# Side-chain swaps in a minibinder against ribosomal protein uL11

The binder covers a strand surface on large ribosomal subunit protein uL11 from Desulfitobacterium hafniense, along with nearby proline-rich stretches and part of a helix. It is a 66-residue minibinder that meets this surface with two helices.

Target sequence: MAKKVVGLVKLAINAGKANPAPPVGPALGQHGVNIMAFCKEYNERTKDQAGLIIPVEITVYEDRSFTFITKTPPASILLKKAANINSGSSEPNRKKVAQVSKTKVREIAETKMKDLNAASVEAAMSMVEGTARSMGITIVEG

Starting binder: PSEEEERERLARLLQAIYEMLQERFFEAFDEHDETSDPGEKARLEAMMEILAFMMNIVEEMLEELQ

This is the structural model for those sequences.
Amino acid sequence: MAKKVVGLVKLAINAGKANPAPPVGPALGQHGVNIMAFCKEYNERTKDQAGLIIPVEITVYEDRSFTFITKTPPASILLKKAANINSGSSEPNRKKVAQVSKTKVREIAETKMKDLNAASVEAAMSMVEGTARSMGITIVEG
Amino acid sequence: PSEEEERERLARLLQAIYEMLQERFFEAFDEHDETSDPGEKARLEAMMEILAFMMNIVEEMLEELQ
Repeated sequence: MAKKVVGLVKLAINAGKANPAPPVGPALGQHGVNIMAFCKEYNERTKDQAGLIIPVEITVYEDRSFTFITKTPPASILLKKAANINSGSSEPNRKKVAQVSKTKVREIAETKMKDLNAASVEAAMSMVEGTARSMGITIVEG
Repeated sequence: PSEEEERERLARLLQAIYEMLQERFFEAFDEHDETSDPGEKARLEAMMEILAFMMNIVEEMLEELQ
């Protein structure tokens, strides 16, 4: 059964940090959305992406229920997160070349496939690798 | 004005700034998806990184006001 859409809310929220406080609460409260339910579901879905701002599009229906989708962050942002994991938990002072495995490149490319106009995973990987190179990230076998 | 009123006013200002940054972030995000030009993608990615950095700062300020 198709419910009638009465609103679309676009938010960019830190992964795992959605809560009823501003800026999230007021934005959702305008539409009568259950703020606590959204925050719990969003935080669970995004907790693996800590440190990233995740775009989310929330569809609000006539009965005040909601669904949402999270958008995949740009490849540059995903690459920085992956490289930080390979280089340790903190990079406050480094000119060191960050590294990302080819396996991570494929994972990022597969994640981005739904957001890219790429015809194949290989094409998407090429775009991700190009971005990595422009950022100074070394791609290693692994 | 009381300390609580000043805190609330600052929180509203910070939320407005966050919403402006958020709007720009979404615009850059959508344009990034629409373009195939590598130069445009790189520019939009840099813009998104700056906007995300600013949004993180504003969010930290909001947390400190609580």

All structures and effects on binding here are computed, not measured. Each design is made from the running best, initially the starting binder, and its swaps carry forward only where stated.

## Q22Y+F26V+A52D

In helix 1, binder Q22 hydrogen-bonds to the target's A12 backbone, and F26 covers target K10, L11 and P55 through E57. In helix 2, A52 touches target I53. The variant should bind less tightly than the running best. Its placement is uncertain, so contacts cannot explain why.

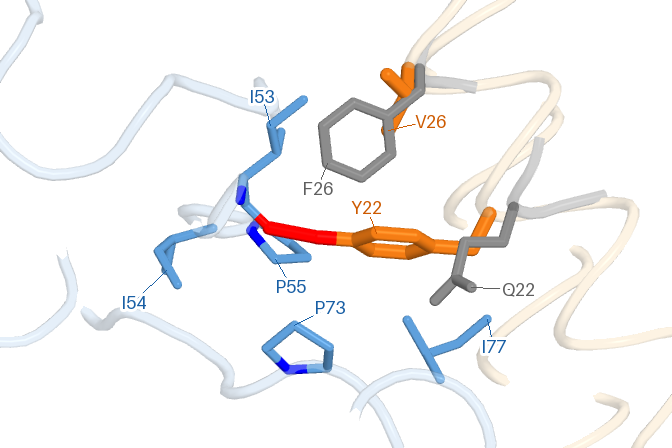
Q22Y and F26V near target I53, P55 and P73, with the old binder laid onto the new pose, old side chains gray, new ones orange and target residues blue. Dashes in these pictures mark polar contacts in a single prediction; only those that persist from model to model count as bonds in the text.

## F29Q

Binder F29, in helix 1, lies against target P55 and K71 through P74. My guess is that F29Q weakens predicted binding. No reliable pose emerges, but a polar amide may suit these prolines less well than an aromatic ring.

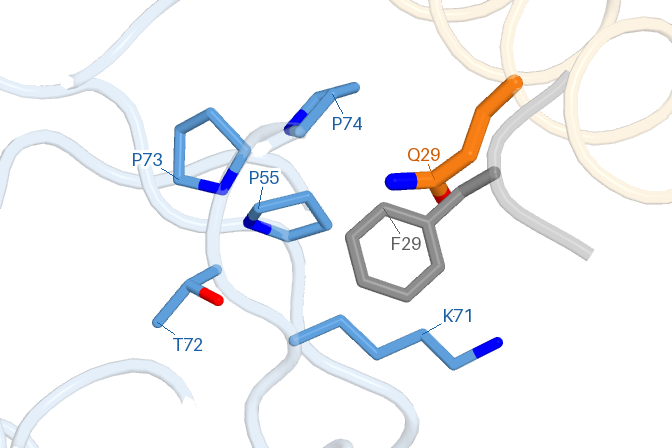
F29Q with target P55 and K71 through P74.

## Q15T+Q22N+F29V

Along helix 1, Q15 touches target P23 and P26, Q22 meets target L11 and A12, and F29 covers the target's P55 region. The calculations indicate that these swaps disfavor complex formation. The pose is unresolved, and no single swap can be blamed.

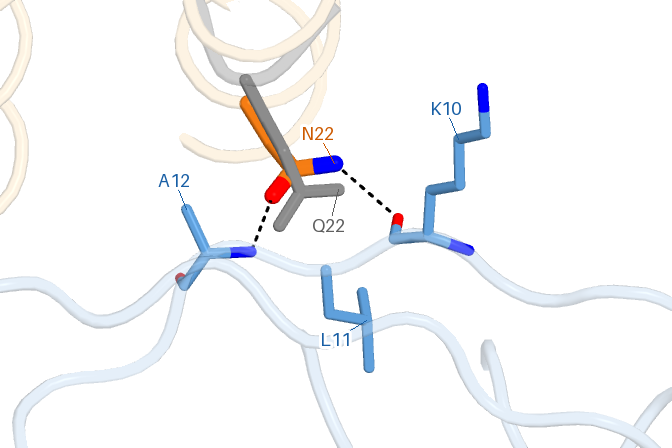
Q22N with target K10, L11 and A12.

## Q15T+Y18L+E45L

Binder Q15 and Y18 touch target P23, Y18 also bonds to the target's A12 backbone, and E45 in helix 2 meets target S76. Predicted affinity is roughly maintained. Without a dependable pose, this is weak evidence that these side chains are dispensable.

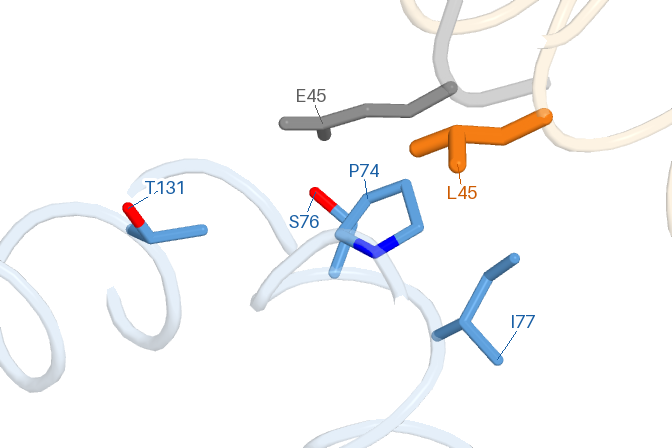
E45L with target P74, S76 and I77.

## F26W

Binder F26 rests on the target's strands at K10, L11, P55, V56 and E57. The F26W variant should bind far more tightly, and it becomes the running best.

W26 keeps most of that packing, reaches target K71 and hydrogen-bonds to the target's L11 backbone. The indole offers a broader face and an NH donor that phenylalanine lacks. These probably outweigh the loss of binder D30's salt bridge to target K71 and of F29's contacts with target T72 and P74.

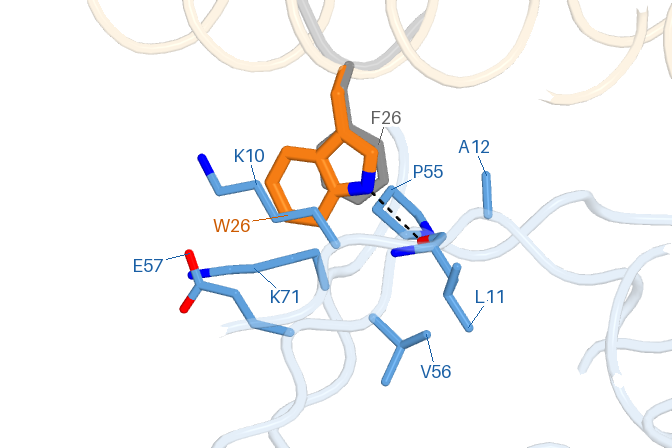
F26W with target K10, L11, P55, E57 and K71.

## Q15I+H32I+M55V

Binder Q15 now bonds to the target's P23 backbone, H32 in helix 1 touches target P74, and M55 in helix 2 touches target A12. I expect these swaps to weaken binding greatly. I15 shifts to target P22, I32 loses steady contact, and V55 only grazes the strands. Binder Y18 also loses its backbone bond, so the cost may be spread across the interface.

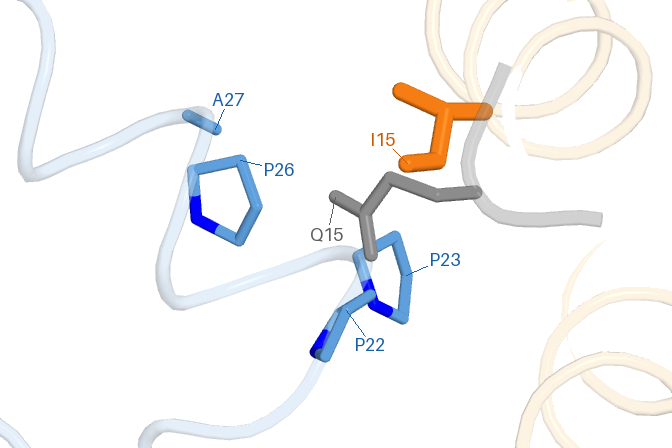
Q15I with target P22, P23 and P26.

## A52G

Binder A52 rests its methyl group on target I53. The calculations indicate that A52G slightly disfavors complex formation. Glycine hardly reaches that isoleucine, and binder F25 loses it too. Reduced packing or a more flexible helix could account for the small cost.

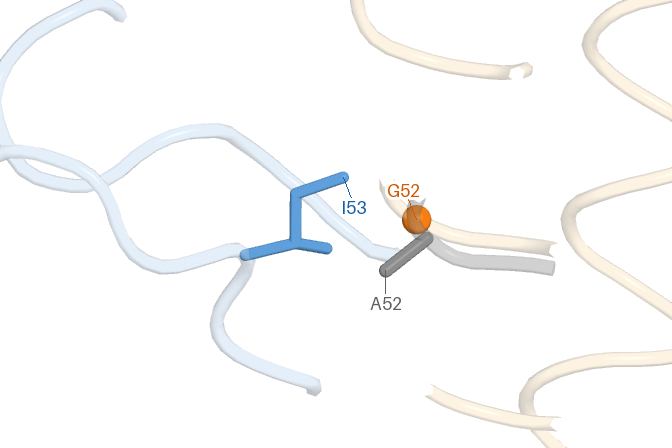
A52G with target I53.

## Q22S

Binder Q22 lies against target L11 and A12 and bonds to the latter's backbone. Predicted affinity decreases slightly following Q22S. Serine keeps the hydrogen bond but gives up the packing, which suggests that glutamine's length adds a little.

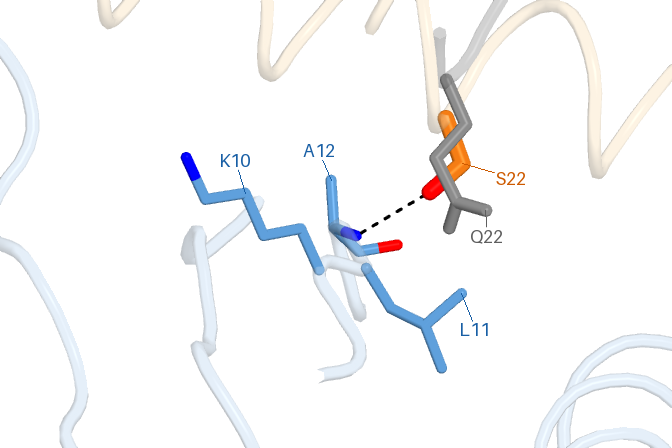
Q22S with target K10, L11 and A12.

## E19L+Q22T+E63D

Binder E19 in helix 1 and E63 in helix 2 have no lasting contacts, while Q22 holds target L11 and A12. This variant should bind less tightly than the running best. L19 brushes the target, D63 stays free, and T22 touches only target L11. Backbone bonds lost at binder positions 15 and 22 may contribute.

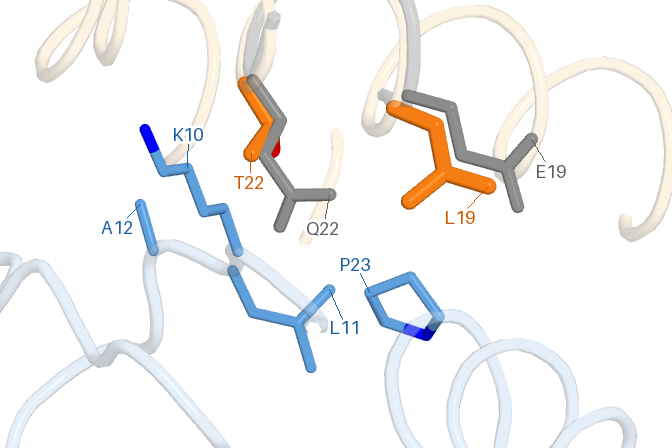
Q22T and E19L with target L11, A12 and P23.

## F29W

Binder F29 now touches target P55 and K71. My guess is that F29W weakens modelled binding. Tryptophan adds contacts with target T72 through P74, but binder E45 and M48 lose target P74, and M48 also loses target I77. The larger ring seems to gain its surface at its neighbors' expense.

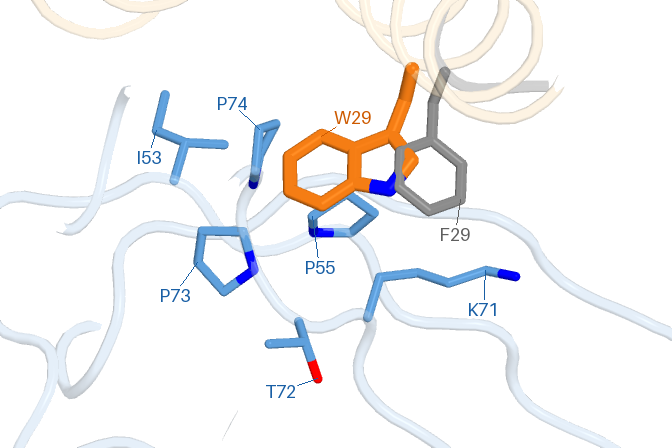
F29W with target P55 and K71 through P74.

## N56D

Binder N56, in helix 2, hydrogen-bonds to target N14. The calculations indicate that N56D is about neutral toward complex formation. Similarly shaped aspartate keeps that bond. Binder E59 loses its own bond to target N14, perhaps offset by a new salt bridge from binder E63 to target K17.

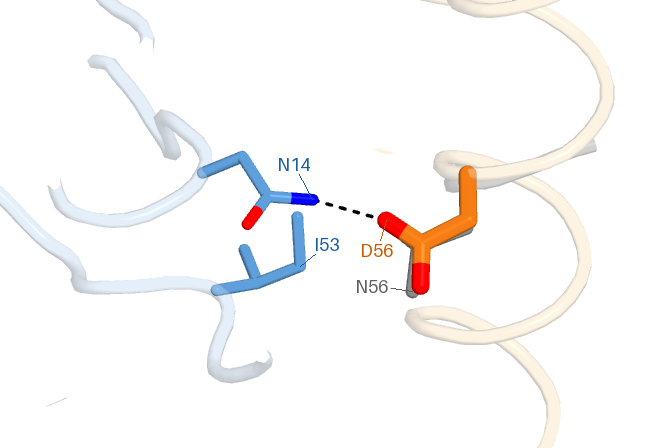
N56D with target N14 and I53.

## Q22I+N56G

Binder Q22 and N56 hydrogen-bond to target A12 and N14, respectively. Computed affinity decreases sharply following these swaps. I22 touches only target L11, G56 has no steady partner, and binder F25 and A52 leave target I53. Losing both bonds while putting glycine in a helix plausibly loosens the interface.

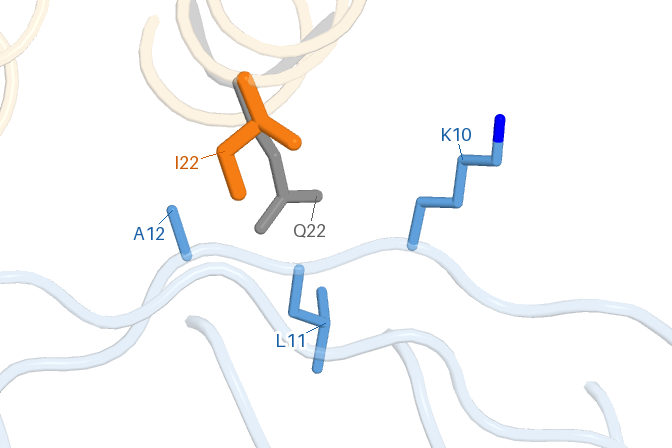
Q22I with target K10, L11 and A12.

## F25L

Binder F25, in helix 1, sits against target A12, I53 and P55. The F25L variant should bind about as well as the running best. Leucine only skims this patch, but binder F29 gains target P73 and P74, and Q22 bonds to the target's K10 backbone, which may compensate.

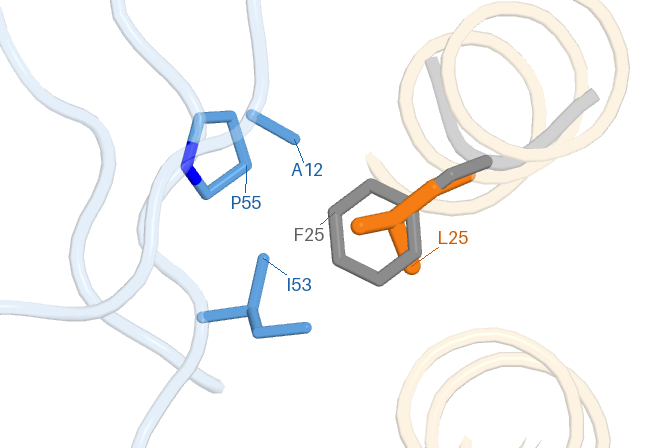
F25L with target A12, I53 and P55.

## F25L+W26Q+N56T

Binder F25 and W26 cover the target's strands around P55, and N56 bonds to target N14. I expect this combination to weaken binding greatly. No trustworthy pose remains. Since F25L alone is tolerated, losing the indole is the likeliest cause, although N56T is not tested separately.

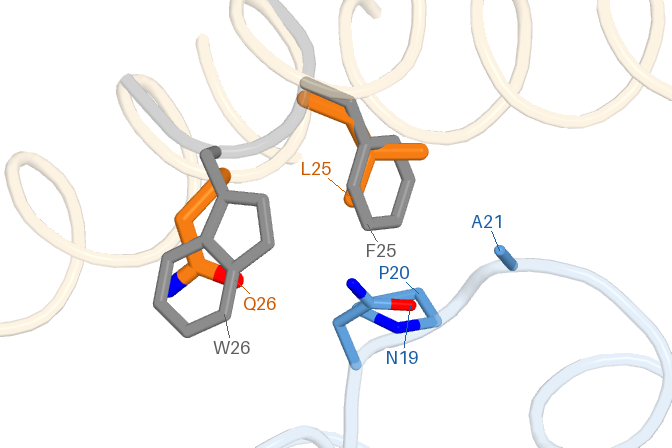
W26Q and F25L near target N19, P20 and A21, with the old binder laid onto the new pose.

## A11T+Q15T+L62I

In helix 1, A11 has no stable contact and Q15 bonds to target P23. In helix 2, L62 touches target P22 and P23. The calculations indicate that these swaps slightly favor complex formation, and all three carry forward. T11 and I62 meet target P22, while T15 rests on target P23. Branched side chains may fit these prolines well, but no swap earns individual credit.

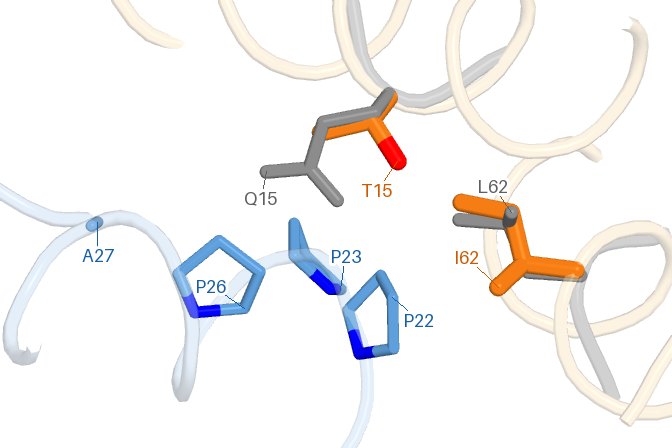
Q15T and L62I with target P22, P23 and P26.

## Q22T+E59S+E63D

Binder Q22 bonds to target A12 and E59 to target N14, while E63 is free. Predicted affinity is about maintained. Both bonds disappear, but binder M55 and N56 gain target I53, and Q66 gains target A21. New packing may make up the difference, so the bond from Q22 appears replaceable.

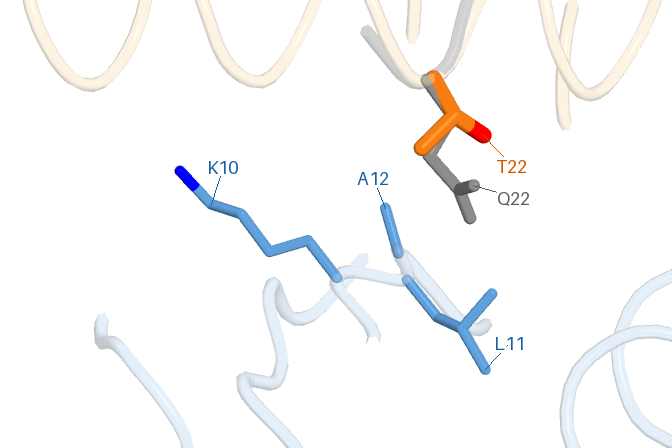
Q22T with target K10, L11 and A12.

## N56I+E63D

Binder N56 bonds to target N14, and E63 has no steady partner. The variant should bind more tightly, and it becomes the running best. I56 gives up the bond to lie against target I53, joined by binder M55, while D63 just brushes target N19. Better hydrophobic cover is the likely reason, though neither swap is isolated.

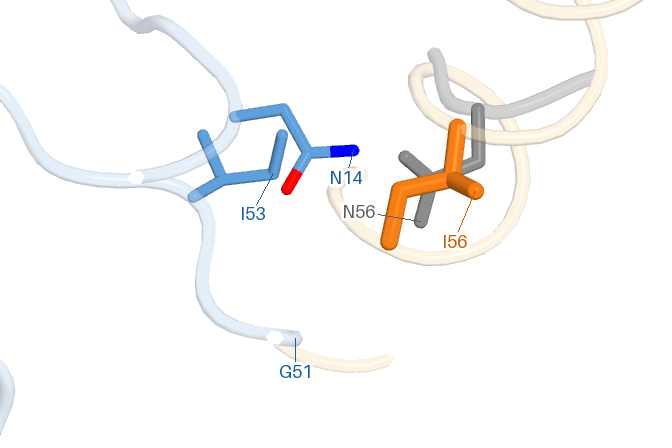
N56I with target N14, G51 and I53.

## H32G+M55L

Binder H32 touches target P74, and M55 spans target A12 and I53. My guess is that these swaps greatly weaken predicted binding. G32 loses contact, L55 scarcely reaches target A12, and binder T15 and Y18 lose their packing and backbone bond, respectively. A missing ring, a looser helix or leucine's shorter reach could each contribute.

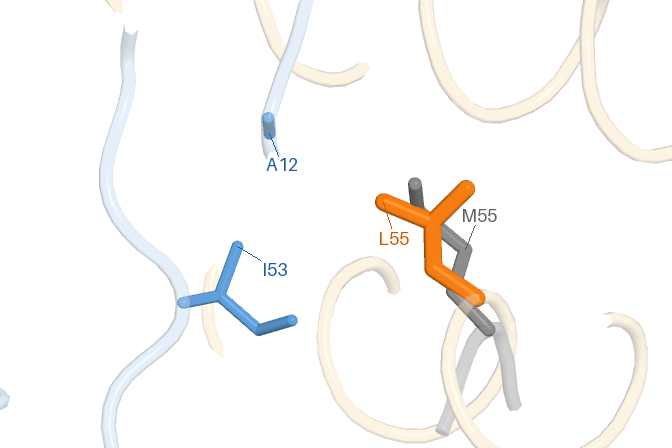
M55L with target A12 and I53.

## M48S+I62W+D63L

In helix 2, M48 covers target P74 and I77, I62 touches target P22, and D63 grazes target N19. The calculations indicate that these swaps strongly disfavor complex formation. W62 meets target A21 and P22, but S48 and L63 have no steady contacts. Lost methionine packing may matter, as may a shift caused by the bulky tryptophan.

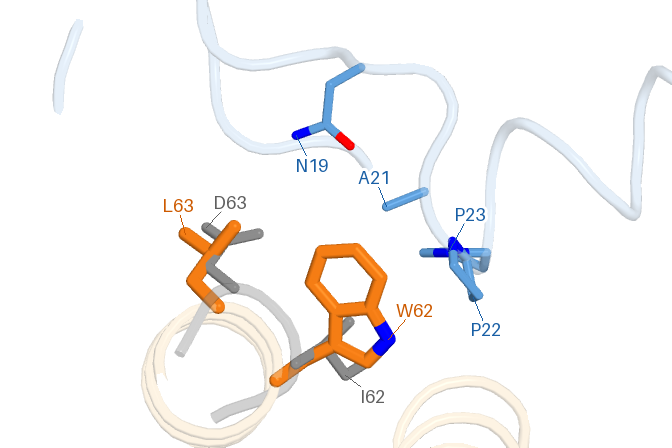
I62W and D63L with target N19, A21 and P22.

## The best design and what the target wants

The best design overall carries A11T+Q15T+F26W+N56I+L62I+E63D. It is predicted to bind far better than the start, with moderate confidence in its interface.

Final binder: PSEEEERERLTRLLTAIYEMLQERFWEAFDEHDETSDPGEKARLEAMMEILAFMMIIVEEMIDELQ

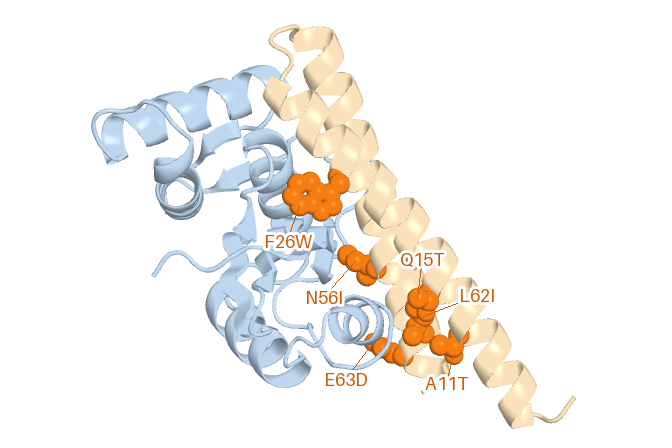
The final complex, with the target pale blue, the binder pale orange and changed side chains as orange spheres.

Above all, the predictions favor tryptophan at binder position 26, covering the strands and bonding to the target's L11 backbone. Beside it, position 29 does better with phenylalanine than with glutamine or tryptophan. Binder Y18 and Q22 supply hydrogen bonds to the target's A12 backbone, although neither is shown to be essential, and position 25 tolerates leucine.

The predictions also favor nonpolar cover from binder A52, M55 and I56 over target I53, packing from binder H32 and M48 at target P74, and compact T15 and I62 against the target's P22 region. Apart from A52, these preferences rest on combined swaps. They argue against glycine in the contacting helices, small or polar replacements for the binder's W26 and F29, and added bulk that displaces neighboring contacts.